The target was a transcriptional regulator from Streptomyces, possibly a single domain of a larger protein. Its site comprised the N-terminal loop, a helix end bearing charged side chains, and the small residues of another helix. The binder was a nanobody of 124 residues, numbered here sequentially along the chain and not by an antibody scheme.

Target: MTEHQAVLVEAFLQPTRLKIVALLSGCASAQFRSVRDRLELSDSLLSKHVAGLRKEGLVAVHKSFVGGLPHTWLSLTCTGRTAFAGHVAALQKMAADVVWPEDKPATDSAP

Starting nanobody: QVQLQESGGGLVQAGGSLRLSCATSTHIFSFYIMAWFRQAPGKEREFVAVLHIRVNVTDYANSVKNRFTISRDNAKNTVYLQMNSLKPEDTAVYYCAASDRGDGPRDPEAYDNWGQGTQVTVSS

Modelled complex:
Amino acid sequence: MTEHQAVLVEAFLQPTRLKIVALLSGCASAQFRSVRDRLELSDSLLSKHVAGLRKEGLVAVHKSFVGGLPHTWLSLTCTGRTAFAGHVAALQKMAADVVWPEDKPATDSAP
Amino acid sequence: QVQLQESGGGLVQAGGSLRLSCATSTHIFSFYIMAWFRQAPGKEREFVAVLHIRVNVTDYANSVKNRFTISRDNAKNTVYLQMNSLKPEDTAVYYCAASDRGDGPRDPEAYDNWGQGTQVTVSS
């Protein structure tokens, strides 16, 4: 069983890396070029972020050939999915914990 | 030049508990993963547990889930393996390992730093 805590993940504090991981969390895998095009990145910039995420153990890279042409596939590892869930949970907890005191002594449950 | 030093092994009755320690000679955040492996006589070294240091994620072999817990103390640069409900089949030499990469955490070849091992013997 993979365990996580609701803690922010430093790798995901970089917005481009967070966007990559968020995209990959919604699918089993995605082509490098599809991620590149959707995030409007250059090959070199996407490759750099993917290399960092792979070194962290958060993203896996798989290569295949379709019709004799090479394709690079990106996927979130089990560790990456757990870390992303923890990061999201931490953000949700932070947002929920921000209860601005009004006039009061009583708890206000209104949005 | 990184050194890993295990301690806490020994002889224990089945159903008992032990806590293994692995001290590192460098700051724990130098590594992406730290793990425990074990090797019984005549068997290959097998994965037990891993801690992904930078993302604070743990994973366990199915055979030890809910009985073993990997944890750390950052100030002491030490990783622990709490082993509860020990069985005779847990008898092995336990090795601490560390890597400056986070991919392939269950594969012994992913790790470039190893301790010398500590013997755990569980009597029935």

Initially, binder CDR2 lay against the target's N-terminal loop, L58, T79, T82 and A83, while CDR1 and CDR3 reached target K55 and E56. Every structure and binding effect described here was predicted computationally, not measured. All mutations were made in the binder.

## Step 1: D100N

D100N, in CDR3, was predicted to be tolerated, with no real change in rank. Both aspartate and its neutral counterpart only grazed target K55, so the charge probably mattered little. The mutation was not kept.

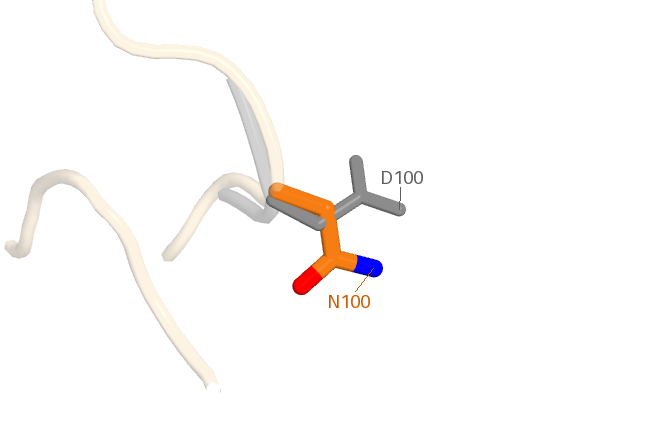
D100N, with the old side chain gray and the new one orange; target residues, blue in these close-ups, were too distant to be drawn. The close-ups each come from a single predicted structure, whose polar contacts are dashed; a bond that most other predictions lack is treated as absent in the text.

## Step 2: D59P and G102V

The predicted effect of D59P and G102V was strongly negative. D59, in CDR2, had been marginally in contact with target M1 and T2, while G102, in CDR3, had formed a backbone hydrogen bond with target K55. The variant could not be placed reliably, perhaps because proline and valine restrict backbone geometry.

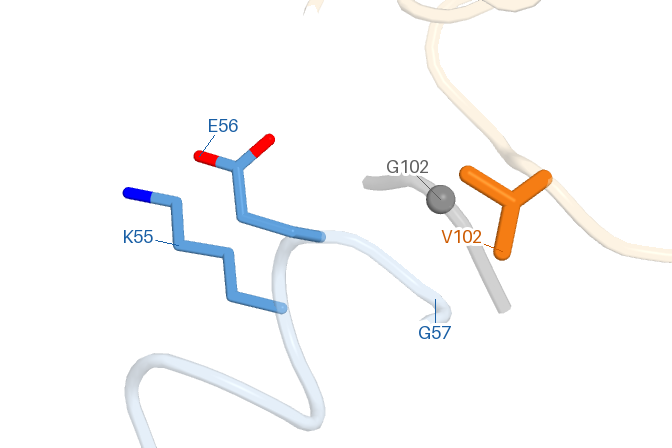
G102V beside target K55, E56 and G57.

## Step 3: V57Y and D59S

With V57Y and D59S in CDR2, the design ranked far lower, and its binding mode became uncertain. V57 had rested on target T79, T82 and A83. Tyrosine may have been too bulky there, although a contribution from D59S could not be excluded.

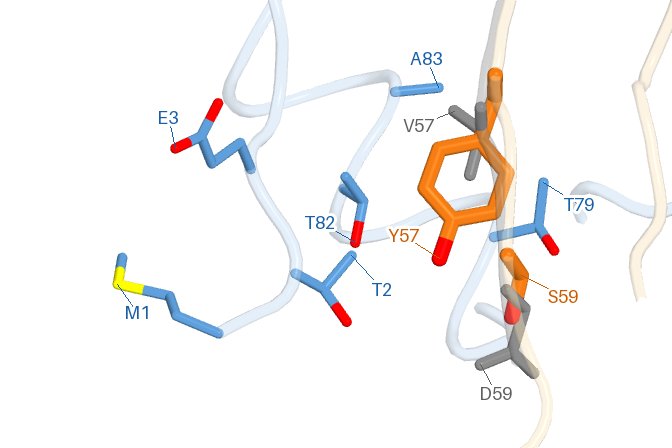
V57Y and D59S near target M1, T2, E3, T79, T82 and A83.

## Step 4: Y32K, H52R, N56G and G102P

Together, Y32K, H52R, N56G and G102P were predicted to be severely damaging. The original residues had supplied CDR1 packing against target K55 and E56, and hydrogen bonds to target T79, Q5 and K55. No dependable complex emerged, and no single mutation could be blamed.

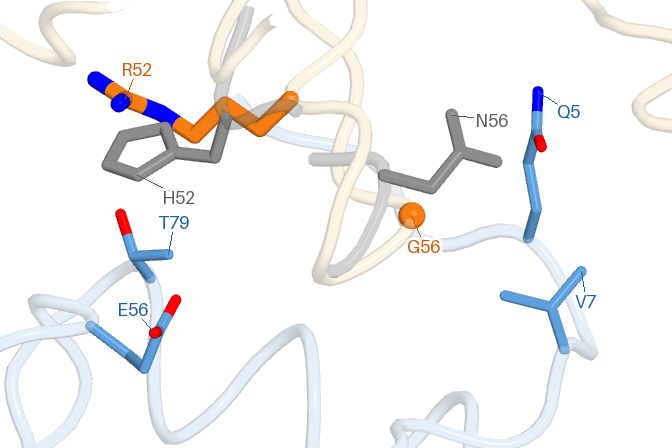
H52R and N56G with target Q5, V7, E56 and T79.

## Step 5: N56H

N56H made the modelled interaction stronger and gave the best design so far. In CDR2, asparagine's hydrogen bond to target Q5 gave way to histidine packing against target V7, a nonpolar surface suited to a flat ring. The loop apparently settled better overall: binder R54 gained packing and a salt bridge with target E56, and binder V55 reached target A83.

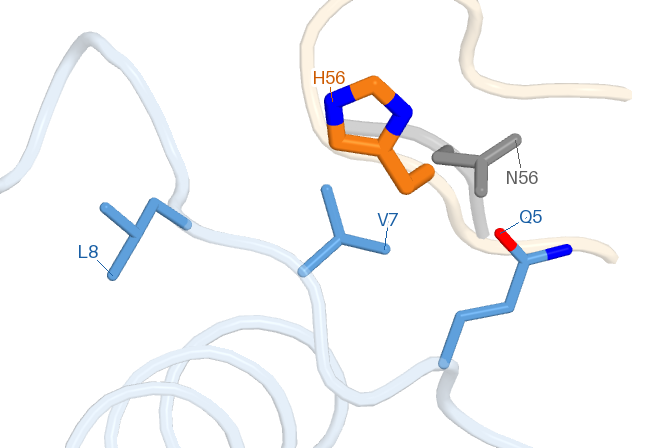
N56H beside target Q5, V7 and L8.

## Step 6: V57W, D59N, D100N and G102Y

The combination of V57W, D59N, D100N and G102Y ranked far lower and yielded no trustworthy pose. D59 had by then been hydrogen-bonded to the backbone of target M1. Since D100N had been harmless earlier, the large rings replacing the compact V57 and G102 were likelier causes.

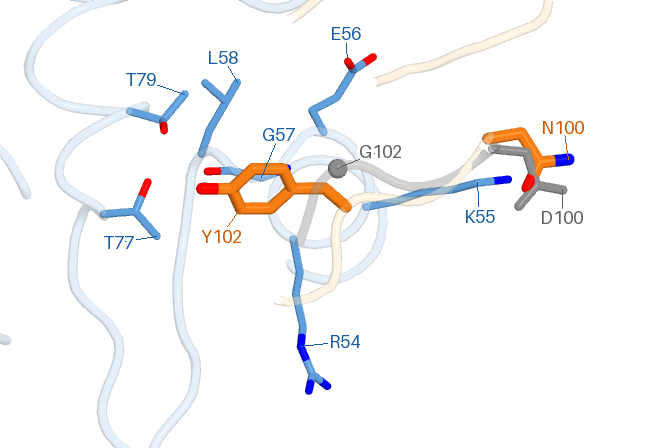
G102Y and D100N laid onto the earlier design's pose, near target R54, K55, E56, G57 and T79.

## Step 7: D103Y

D103Y, in CDR3, was predicted to be tolerated, without advantage, and was not retained. A salt bridge with target R54 was exchanged for packing on target R54 and K55, whose long side chains can support an aromatic ring. This seemingly offset both the missing charge pair and binder R54's lost packing on target E56.

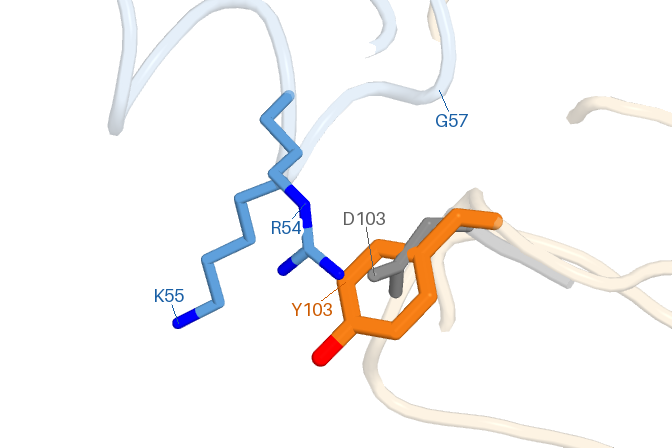
D103Y with target R54, K55 and G57.

## Step 8: V57D and D103E

The modelled interaction became much weaker with V57D and D103E, leaving the pose unresolved. Glutamate preserved the charge that had paired with target R54. The more suspect change was aspartate at 57, since burying a charge against target T79, T82 and A83 would be costly.

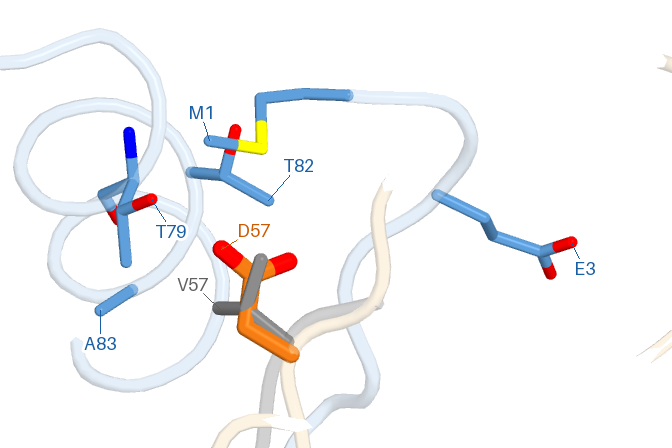
V57D laid onto the earlier design's pose, among target E3, T79, T82 and A83.

## Step 9: Y32A, H56G, V57I and D107E

Y32A, H56G, V57I and D107E had a strongly negative predicted effect, with no reliable placement. Rings that had contacted target K55, E56 and V7 were removed, and the side chain facing target T79 grew. Binder D107 had made no lasting contact. The individual effects could not be separated.

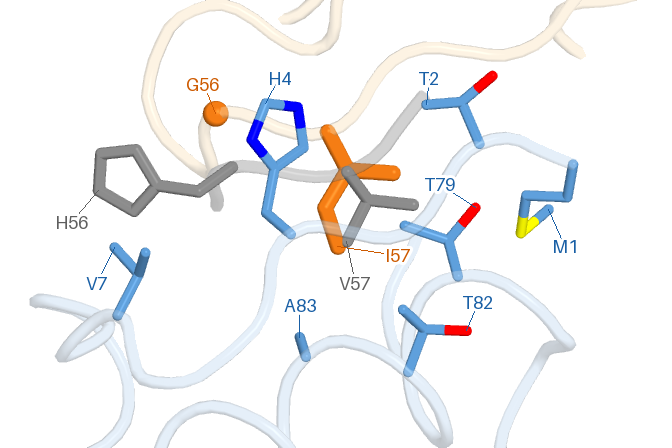
V57I and H56G near target T2, V7, T79, T82 and A83.

## Step 10: H56F and D59F

A design carrying H56F and D59F ranked lower. F56 still lay against target V7, while F59 traded the hydrogen bond to target M1 for packing on T2. Binder R54 also lost its hold on target E56, suggesting that the added nonpolar surface did not repay the lost polar interactions.

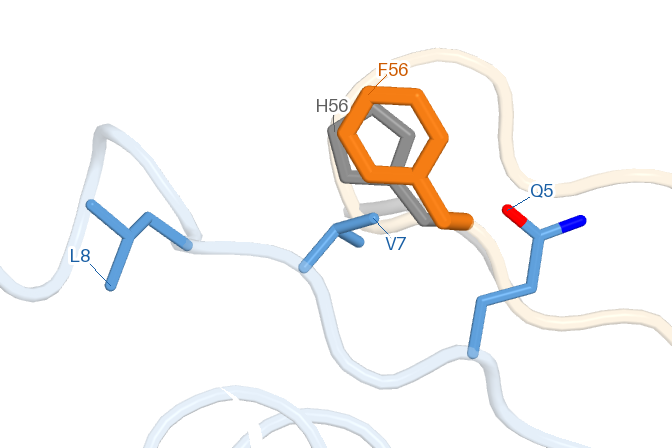
H56F beside target Q5, V7 and L8.

## Step 11: Y32H, H56Q, V57S and G102S

Y32H, H56Q, V57S and G102S were predicted to be highly damaging as a group, and no convincing pose remained. Smaller or more polar residues may have weakened packing on target K55, E56, V7 and the helix around T79, while serine could have disturbed the backbone bond to K55.

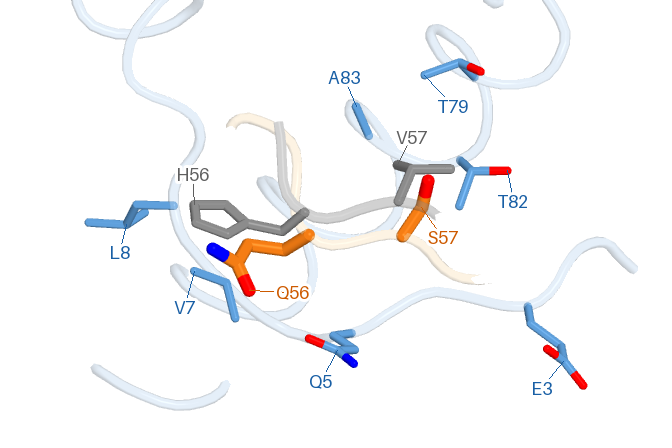
H56Q and V57S near target Q5, V7, T79, T82 and A83.

## Step 12: Y32A and D103E

The pair Y32A and D103E was predicted to be advantageous and was carried forward. Alanine gave up most of tyrosine's contact with target K55 and E56, but binder R101 now packed on K55, and binder D59 on target T2. The longer glutamate kept the salt bridge to target R54 and also lay against it. Extra room and reach may have helped CDR3 settle, though neither mutation was tested alone.

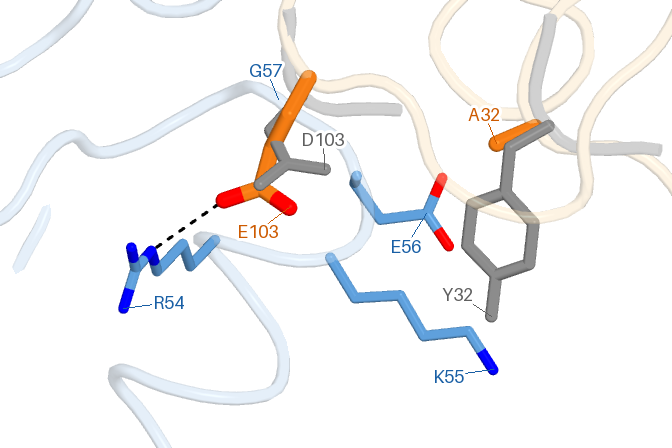
D103E and Y32A with target R54, K55, E56 and G57.

## Step 13: V55T, T58K, G102T and E103K

With V55T, T58K, G102T and E103K, the modelled interaction was far weaker and the pose indeterminate. V55 had contacted the nonpolar target residues V9, L58 and A83, while T58 and G102 had paired with the target backbone at E3 and K55. Lysine at 103 may also have repelled target R54.

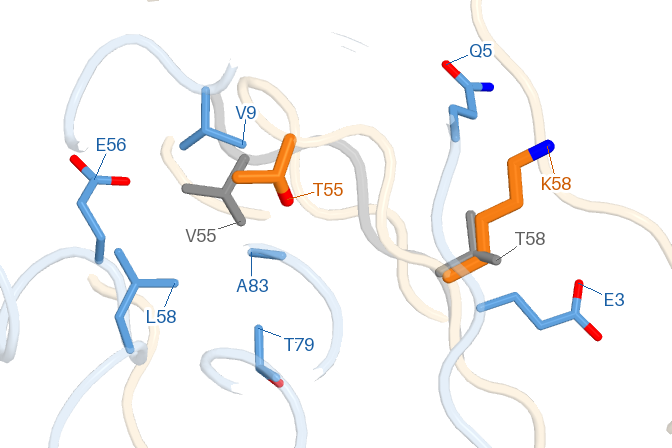
V55T and T58K laid onto the earlier design's pose, near target E3, Q5, V9, L58 and A83.

## Step 14: R54W, V55P, G102D and E103D

R54W, V55P, G102D and E103D ranked far lower, again without a credible complex. Tryptophan could not reproduce binder R54's salt bridge to target E56, and proline may have distorted CDR2 beside target V9 and L58. The CDR3 mutations altered residues contacting target K55 and R54, so the cause remained ambiguous.

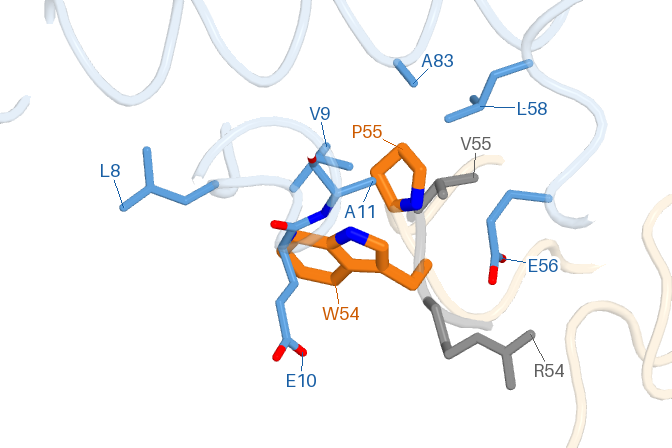
R54W and V55P laid onto the earlier design's pose, near target V9, E56, L58 and A83.

## Step 15: V55E

V55E alone had a large negative predicted effect. Glutamate still touched target L58 and A83 but lost V9 and came close to the like charge of target E56. Binder D59 also slipped off target T2. An acid was evidently ill suited to a nonpolar patch with an acidic neighbor.

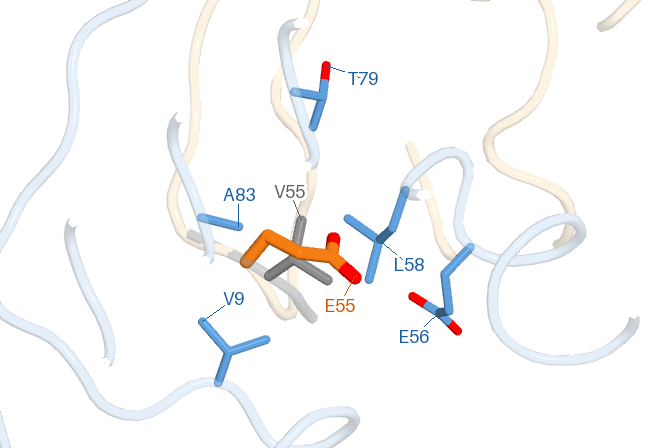
V55E among target V9, E56, L58, T79 and A83.

## Step 16: A32Y, H56N, E103D and P108V

A32Y, H56N, E103D and P108V made the modelled interaction much weaker. These restored the starting sequence except at 108, where neither residue made steady target contact. Y32 regained target K55 and E56, but N56 scarcely reached target V7, D103 kept only its salt bridge to target R54, and D59 left target T2. Undoing the earlier gains probably explained the decline.

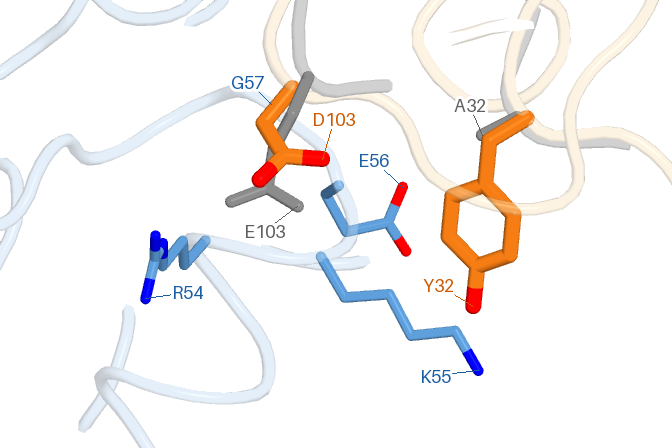
E103D and A32Y with target R54, K55, E56 and G57.

## Step 17: I28T, F29R, T58W and G104K

The predicted effect of I28T, F29R, T58W and G104K was positive, and all four were kept. W58 preserved the backbone hydrogen bond with target E3, added another hydrogen bond to it, and spread across target E3, H4 and Q5. Its broad ring plausibly drove the gain, since positions 28, 29 and 104 had no stable target contact before or after, but it was not tested separately.

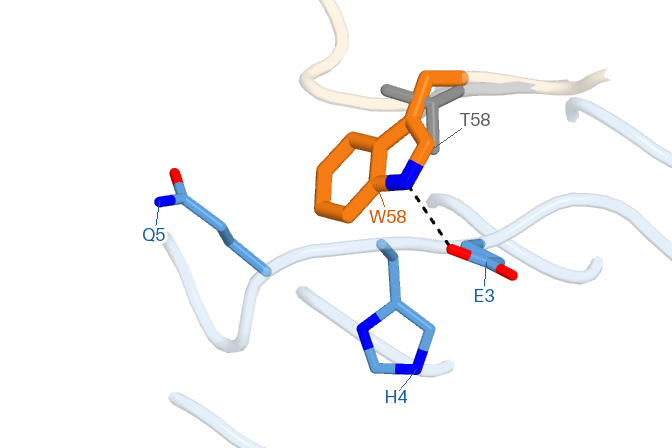
T58W beside target E3, H4 and Q5.

## The final design and what the predictions favor

The best design overall came from step 17 and carried I28T, F29R, Y32A, N56H, T58W, D103E and G104K. It ranked far higher than the start, with a confidently predicted interface.

Final nanobody: QVQLQESGGGLVQAGGSLRLSCATSTHTRSFAIMAWFRQAPGKEREFVAVLHIRVHVWDYANSVKNRFTISRDNAKNTVYLQMNSLKPEDTAVYYCAASDRGEKPRDPEAYDNWGQGTQVTVSS

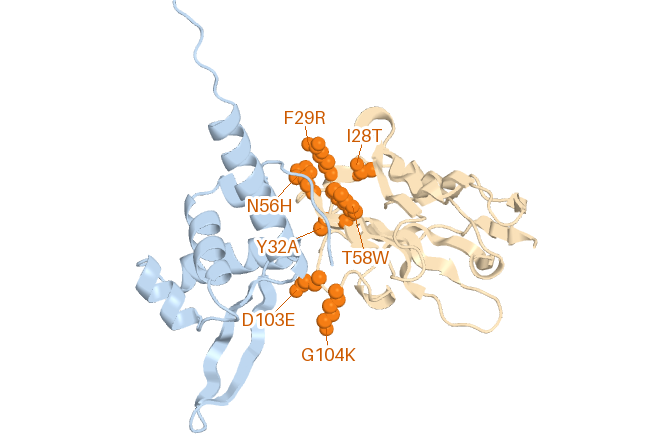
The final complex, with the target pale blue, the binder pale orange and side chains differing from the start as orange spheres.

The predictions favored an interface carried mainly by CDR2. Compact nonpolar side chains suited binder position 55, against target V9, L58 and A83, and position 57, against target T2, T79, T82 and A83, with binder H52 also resting on T79. Along the target's N-terminal loop, the preferred design had histidine at 56 on V7, tryptophan at 58 over E3 to Q5, and aspartate at 59 on T2.

At the charged helix end, the models favored binder R54 paired with target E56, and binder E103 with target R54, although tyrosine could replace aspartate at 103. Binder G102 bonded to the backbone of target K55, and binder R101 packed on K55 despite lying near the like charge of target R54. A large residue at binder position 32 appeared dispensable.

The clearest feature to avoid was an acid at binder position 55. Every variant altering binder V57 or G102 also ranked far lower, but always with other mutations present, so the predictions supported keeping those two residues without proving either irreplaceable.